# Designing a minibinder against HypC

The target is the bacterial hydrogenase isoenzymes formation protein HypC.

Target sequence: MCIAIPGKVITINNDNGIVDFNGVKREIYLFFVPEVEIGDFILVHAGCAIEIIDEEEAQKTIEALKELSMNEIY

Starting binder sequence: SPSLVEIAQSAGEFLARMVLPLIEGGELSKAKARRLRKRLQRILRFLEKNADPNDPEVRELMEFIREVIRRLEEVEAQ

Backbone model:
């Protein structure tokens, strides 16, 4: 498993949020990206948001990951 | 499930390892270096406050994160 997977923030509740990974929703720790807003795209590693990215970058990353046949996030 | 400290350790290690080749390859703008430095500093502060200071793995990781932060500061300062 590599790595960082892009997802879209759906809800925020304190230090956590629900993030959508191309139709799959997971609870993600958001503490390290305190400026995040609902609708933002983020990179996630090990259940934790590590960076905010724009929609174009997120889409390109998703397409690249599909080509590499990467596993679903954990 | 992993503790918040374990999550922070994993996030810090991943981010620092991801950033280092970007520094070495000369691919970071000053603005991106600043954002990545602030992210790593927030993770480092969390570890300093919450992780076991006597755990050698934690100490080694924190020192690695500090080194990457110093290198990012150099990029910002050019």
């Amino acid at each position: 498993m590599c790595i960082a997977i892009p997802g879209k923030v759906i809800t925020i509740n304190n230090d956590n949020g629900i993030v959508d990974f191309n139709g799959v929703k997971r609870e993600i720790y958001l503490f390290f990206v305190p400026e995040v807003e609902i609708g933002d795209f983020i990179l996630v590693h090990a259940g934790c948001a590590i960076e905010i990215i724009d929609e174009e970058e997120a889409q390109k990353t998703i397409e690249a990951l599909k080509e590499l046949s990467m596993n679903e996030i954990y | 499930s992993p503790s918040l400290v374990e999550i922070a350790q994993s996030a810090g290690e991943f981010l620092a390892r991801m950033v280092l080749p970007l520094i070495e390859g000369g691919e970071l703008s000053k603005a991106k270096a600043r954002r990545l430095r602030k992210r790593l500093q927030r993770i480092l502060r969390f570890l300093e406050k919450n992780a076991d200071p006597n755990d050698p793995e934690v100490r080694e990781l924190m020192e690695f994160i500090r080194e990457v932060i110093r290198r990012l500061e150099e990029v910002e300062a050019q």

Every structure and binding outcome here comes from computation, not from experiment.

## 1. R39E+R42P

What does R39E+R42P do to the starting binder?

It brings a large predicted loss. Binder R39, on helix 2, forms salt bridges with target E35 and E51, while binder R42 hydrogen-bonds to the backbone of target F31. The variant cannot be placed reliably, but glutamate may repel the acidic residues and proline may distort the helix.

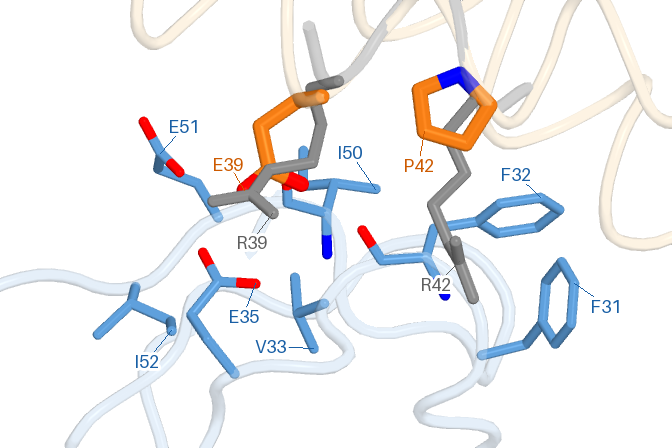
R39E+R42P overlaid on the earlier pose near target F31, E35 and E51, with old side chains gray, new ones orange and target residues blue. The close-ups each come from a single predicted structure, whose polar contacts are dashed; some don't hold up in repeat predictions, and the text doesn't count them.

## 2. A8L+R39E

How does the starting design respond to A8L+R39E?

The modelled interaction gets much weaker, with no dependable pose. Binder A8, on helix 1, originally sits against target F32, where leucine may be too bulky. The charge reversal at binder position 39, beside target E35 and E51, could equally be responsible.

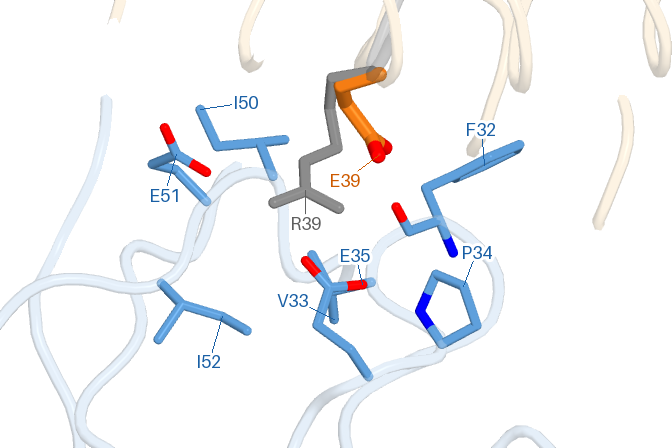
R39E superimposed on the earlier pose beside target F32, E35 and E51.

## 3. R39H+R42T+F46I

What follows from R39H+R42T+F46I?

This variant is a far poorer predicted binder than the start. The binder's two arginines originally hydrogen-bond to the backbone at target F31 and F32, and binder F46 rests against both rings. Shorter side chains may leave this patch poorly covered, though the new arrangement is uncertain.

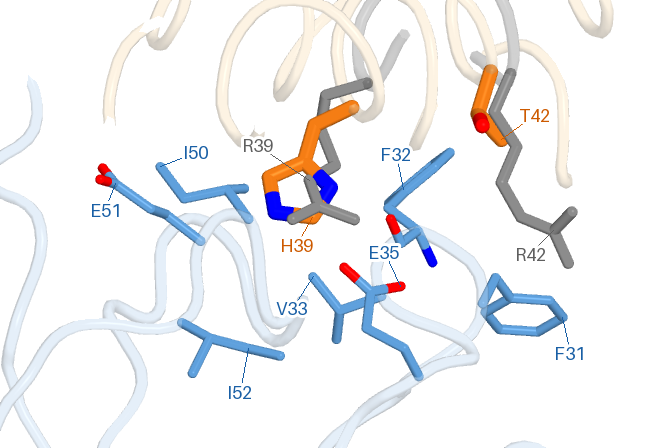
R39H+R42T with target F31, F32, E35 and E51.

## 4. L4I+F46Y

Does L4I+F46Y alter predicted binding?

It leaves it about unchanged, so the start remains the best design so far. Binder I4 meets target Y29 as leucine does, and binder Y46 keeps the contacts with target F31 and F32. Conserving an aliphatic side chain and an aromatic ring appears to preserve the fit.

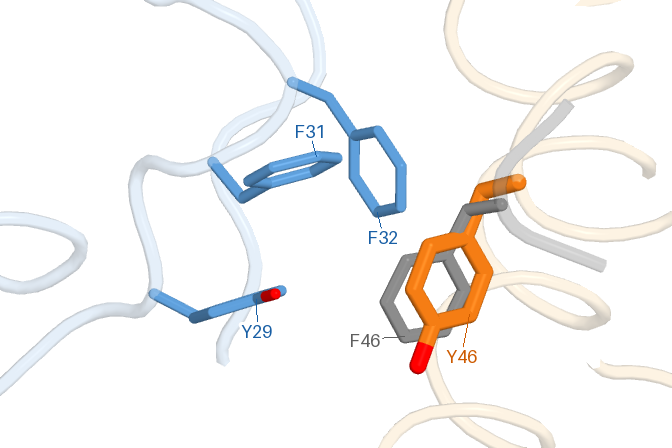
F46Y beside target Y29, F31 and F32.

## 5. F14T+R39F+R42F

How does F14T+R39F+R42F compare with the start?

It is predicted to weaken binding greatly. Binder F14 covers target I3, A4, H45 and I50, and threonine offers less surface. The new phenylalanines also cannot reproduce the arginines' polar bonds. Without a trustworthy pose, either explanation remains tentative.

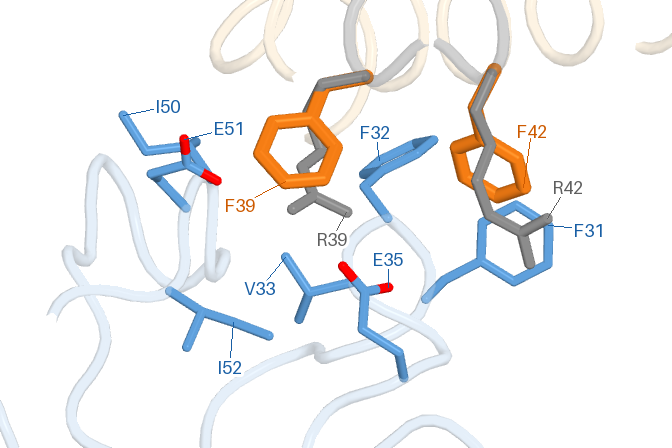
R39F+R42F laid over the earlier pose near target F31, F32 and E35.

## 6. L4W+L36R+R39N

What is the effect of L4W+L36R+R39N?

The result is a predicted loss against the start. Asparagine cannot keep binder R39's salt bridges, and tryptophan may crowd target Y29, which binder L4 contacts. Binder L36 grazes target E51, so arginine there might pair with it, but no clear pose supports that idea.

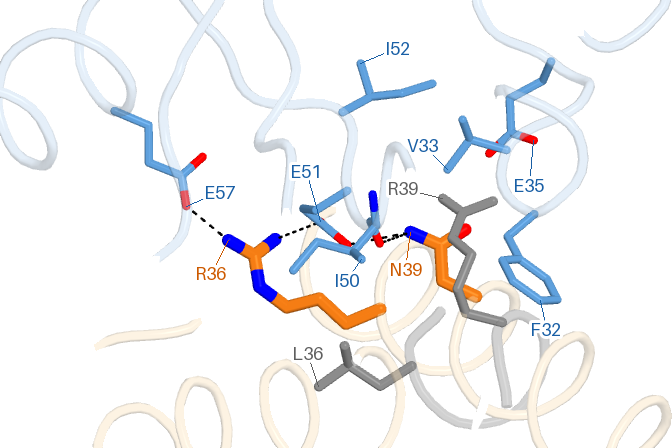
L36R+R39N near target E35, E51 and E57.

## 7. F14H+L36V+F46W

Where does F14H+L36V+F46W leave the design?

Predicted binding falls far below the start, and the placement is unresolved. Histidine brings polarity to binder F14's largely nonpolar site around target I3 and I50. Valine shortens the reach toward target E51, and tryptophan may be oversized for target F31 and F32.

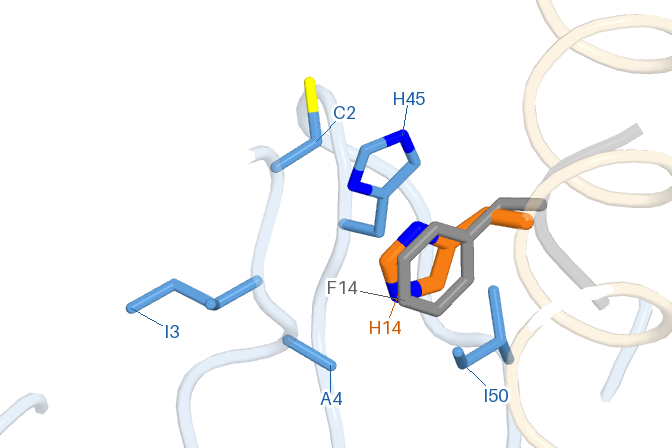
F14H among target C2, I3, A4, H45 and I50.

## 8. R39T+R42I

What happens with R39T+R42I?

There is a large predicted gain, making this the best design so far. Binder T39 gives up arginine's salt bridges and backbone hydrogen bond and lies against target F32. Binder I42 also loses a backbone hydrogen bond but retains contact with target F31, F32 and P34.

Elsewhere, binder L15 now meets target I50, and binder K32 forms a salt bridge with target E51. Compact side chains may let the helices settle more favorably around the aromatic patch. Neither substitution is isolated, but the pair shows that binder R39's salt bridges are dispensable, so their removal alone is an incomplete explanation of the earlier losses.

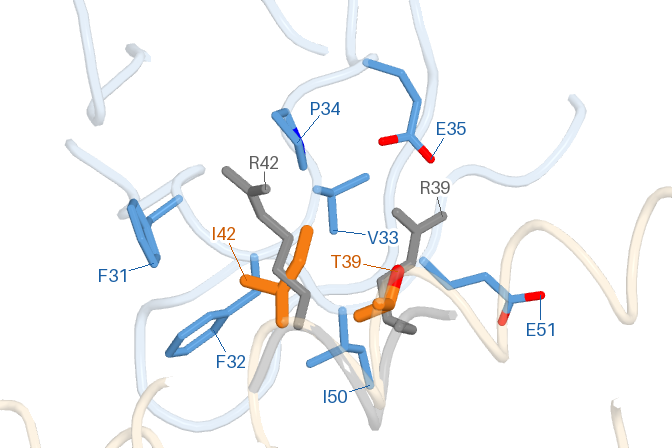
R39T+R42I with target F31, F32, P34 and E51.

## 9. F14L+T39M

With R39T+R42I carried forward, what does F14L+T39M do?

It makes the modelled interaction much weaker and leaves the pose in doubt. Leucine removes the binder ring spanning target C2, I3, A4, H45 and I50. Methionine is longer than threonine and may fit poorly against target F32.

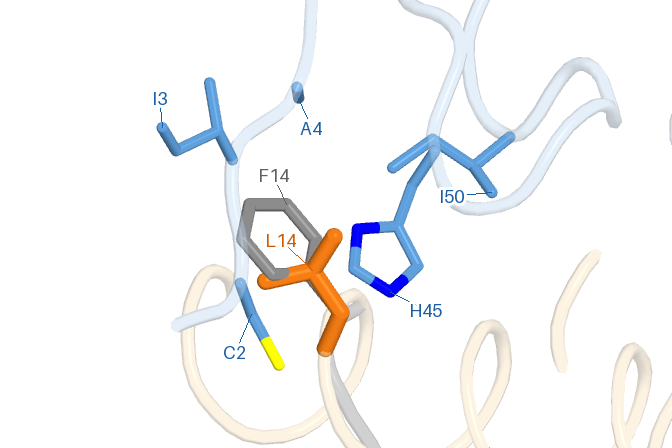
F14L overlaid on the earlier pose near target C2, H45 and I50.

## 10. K32D+R35N

How does K32D+R35N fare against variant 8?

It is a much poorer predicted binder. Binder K32 pairs with target E51 and E57, while binder R35 lightly brushes target E35 and I52. No reliable pose emerges, but removing two positive charges and adding a negative one plausibly disfavors this acidic surface.

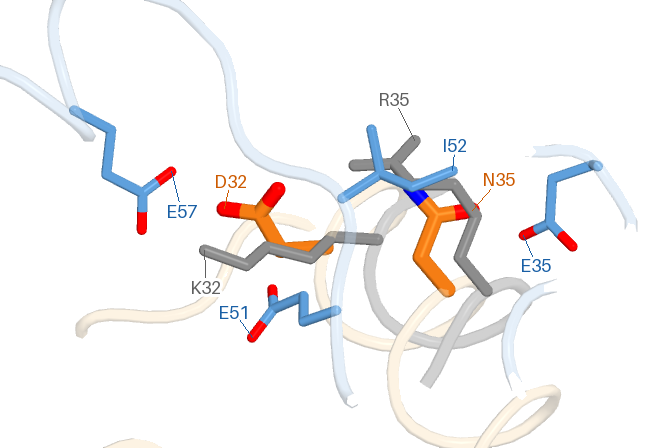
K32D+R35N beside target E35, E51, I52 and E57.

## 11. F14V+M18R+I42R

What comes of adding F14V+M18R+I42R to variant 8?

The combination is predicted to strengthen binding and becomes the best design so far. Binder M18 only skims target E51, whereas R18 forms salt bridges with target E51 and E57 and leans on target L43. Binder V14 keeps just target C2 and H45 from phenylalanine's wider footprint, so a ring is not essential here.

The restored binder R42 loses isoleucine's contact with target F31 but keeps those with F32 and P34, adding a hydrogen bond to the target F32 backbone and a salt bridge to target E35. Binder L4 also gains target F31. Better charge matching is a likely contributor, although no single substitution can be credited.

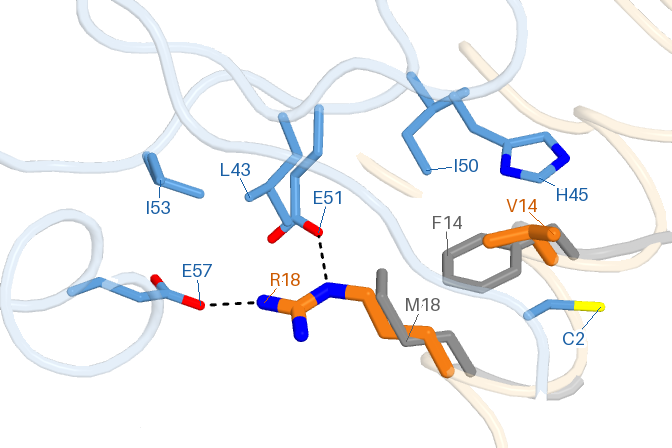
F14V+M18R with target C2, L43, H45, E51 and E57.

## 12. A11R+R42E+I43R

Building on variant 11, how does A11R+R42E+I43R perform?

It gives a large predicted loss and no settled pose. Glutamate replaces binder R42's attraction to target E35 with likely repulsion. The new arginines may also be hard to accommodate where binder A11 approaches target H45 and I50, and where binder I43 meets target F32.

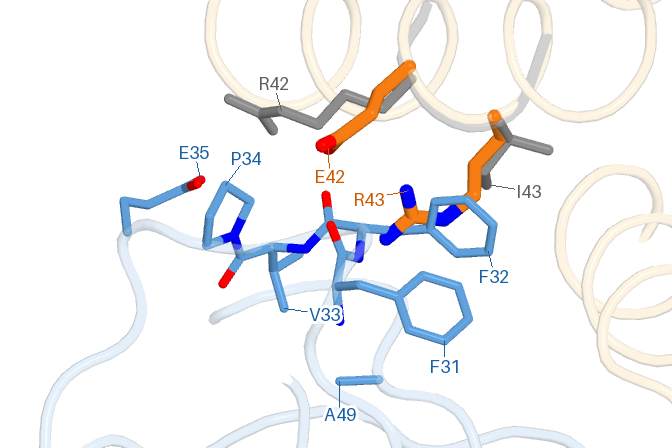
R42E+I43R superimposed on the earlier pose near target F32, P34 and E35.

## 13. L4S+K32V+I43H

Which way does L4S+K32V+I43H move predicted binding?

It drops sharply relative to variant 11. Serine offers little to replace binder L4's packing with target Y29 and F31, valine cannot form salt bridges with target E51 and E57, and histidine puts polarity beside target F32. Any of these could matter, and the new contacts are uncertain.

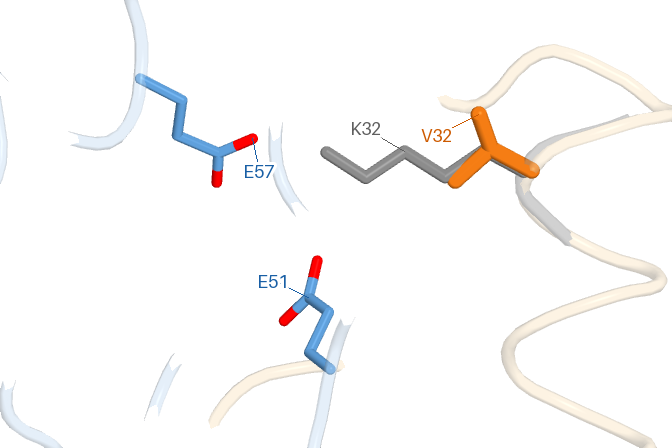
K32V laid over the earlier pose beside target E51 and E57.

## 14. I7V+R42K+I43T

What does I7V+R42K+I43T do to variant 11?

The modelled interaction becomes far weaker, with no convincing placement. Valine shortens binder I7, which touches target Y29 and C48, and threonine offers target F32 less nonpolar surface. Lysine keeps binder R42's charge but may not reproduce its bonds to both target E35 and the target backbone.

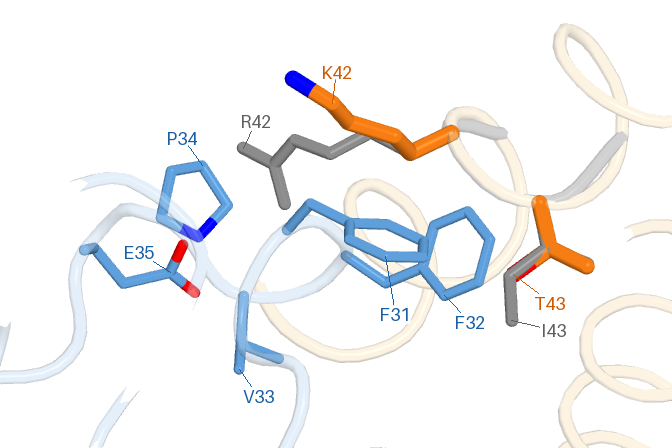
R42K+I43T overlaid on the earlier pose near target F31, F32 and E35.

## 15. A11Q+R35N+F46I

How does A11Q+R35N+F46I compare with the best design so far?

It is predicted to weaken binding substantially. Glutamine may crowd binder A11's space near target H45 and I50, asparagine removes a positive charge near target E35, and isoleucine takes an aromatic partner from target F32. The pose is too uncertain to distinguish these effects.

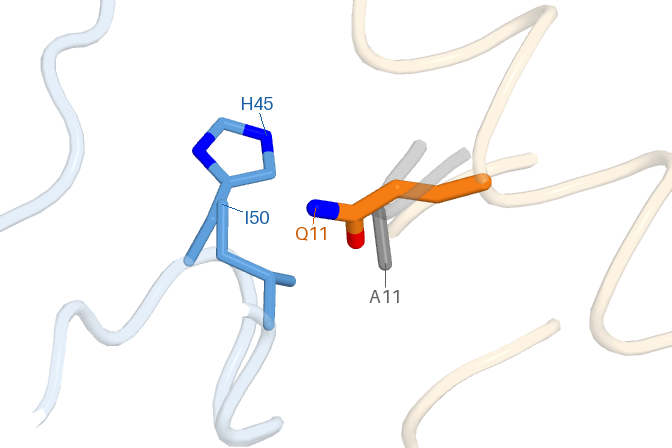
A11Q next to target H45 and I50.

## 16. L4I+R18I+I43V

What results from L4I+R18I+I43V?

This is a far poorer predicted binder than variant 11. Binder I18 merely grazes target A4 and I50, losing arginine's salt bridges to target E51 and E57 and its contact with target L43. Binder I4 keeps target Y29 but loses F31, binder V43 still meets target F32, and binder A11 gains target C48. Since L4I is tolerated in variant 4, the missing salt bridges are the likeliest cause.

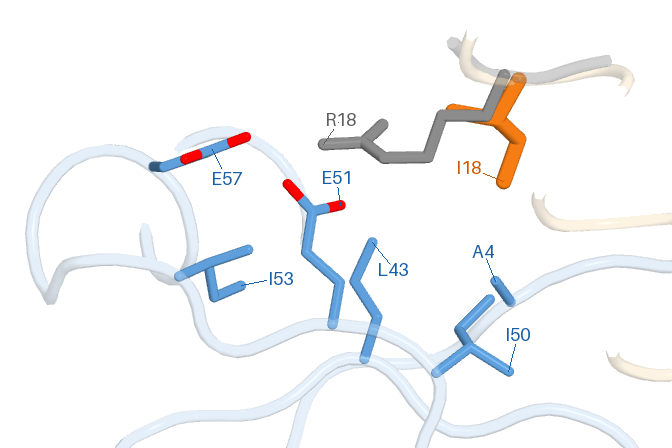
R18I with target A4, L43, I50, E51 and E57.

## 17. R18H+L36I+F46I

How does variant 11 respond to R18H+L36I+F46I?

A large predicted loss follows, without a dependable pose. Histidine is shorter than arginine and mostly neutral, so it probably cannot bridge target E51 and E57. The isoleucines also reshape the binder side chains resting on target E51 and F32. Every variant containing F46I fares poorly, though always alongside other substitutions.

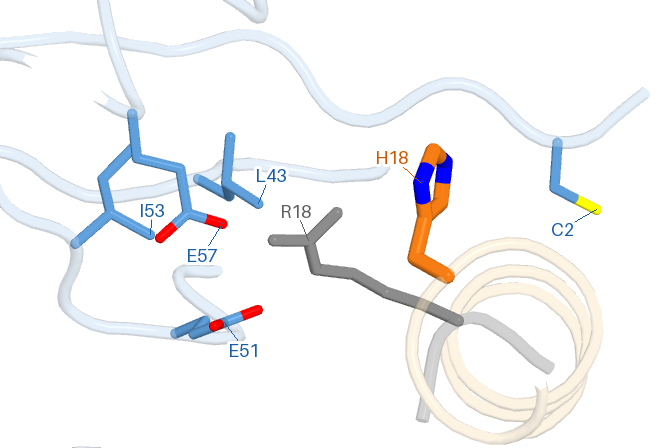
R18H superimposed on the earlier pose near target L43, E51 and E57.

## 18. I7L+R17V+R35Y

What is the outcome of I7L+R17V+R35Y?

The modelled interaction is much weaker than in variant 11. Binder L7 keeps target Y29 but trades target C48 for A46, and binder V17 loses arginine's faint contact with target C2. Binder Y35 rests against target E35, E51 and I52 and hydrogen-bonds to the I52 backbone. These contacts do not readily explain the loss; removing two positive charges may contribute.

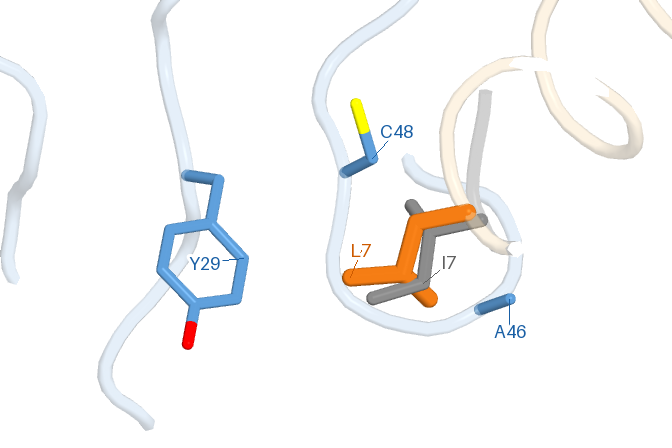
I7L beside target Y29, A46 and C48.

## 19. P21S+L22M+I43M

What does P21S+L22M+I43M change relative to variant 11?

It yields a predicted gain and is kept. Binder M43 retains target F32 and also reaches target I50, plausibly because methionine is long and flexible. Binder M22 newly brushes target E51. Binder S21, like the proline, has no stable target contact, but may relax helix 1.

Binder A11 gains target C48, and binder R42 now touches target F31, shifting its backbone hydrogen bond there from target F32. Binder L4 loses target F31, and binder I7 loses target Y29. The benefit may lie in this overall adjustment, and no substitution is tested alone.

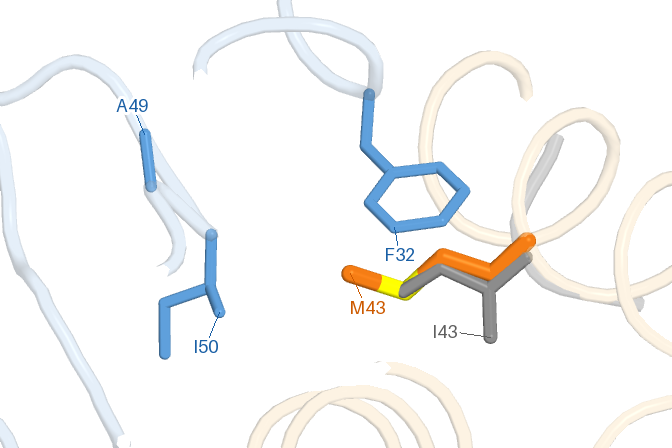
I43M with target F32, A49 and I50.

## What HypC wants from a binder

Variant 19 is the best overall and a far better predicted binder than the start, with a confidently modelled interface. It carries F14V+M18R+P21S+L22M+R39T+I43M.

Final sequence: SPSLVEIAQSAGEVLARRVLSMIEGGELSKAKARRLRKTLQRMLRFLEKNADPNDPEVRELMEFIREVIRRLEEVEAQ

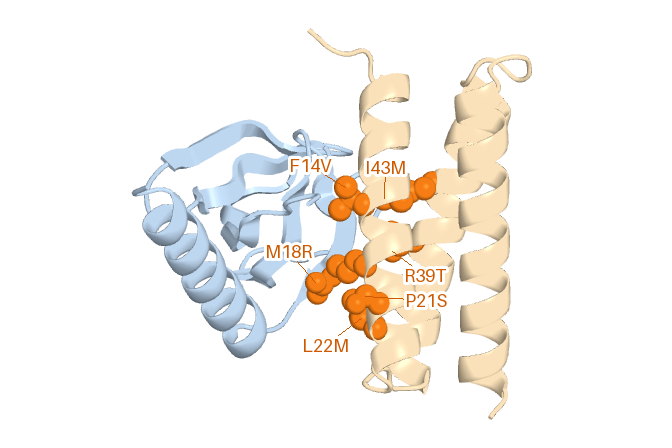
The final complex, with the target pale blue, the binder pale orange and side chains that differ from the start shown as orange spheres.

The predictions favor close packing around target F32, supplied by small binder A8, compact T39, flexible nonpolar M43 and aromatic F46, where tyrosine also appears tolerated. Binder position 42 covers target F31, F32 and P34, with either isoleucine or arginine appearing in improved designs.

They also favor positive side chains at binder positions 18 and 32, facing target E51 and E57, with binder L36 packed alongside. Along helix 1, nonpolar binder L4 meets target Y29, binder I7 and A11 meet target C48, binder V14 meets target C2 and H45, and binder L15 meets target I50. Binder S10 adds a hydrogen bond to target H45.

The predictions disfavor acidic residues at binder positions 32, 39 and 42, polar ones at 43, bulky ones at 8 and 11, and loss of the arginine at 18 or the ring at 46. Because every variant combines substitutions, each of these preferences is an inference.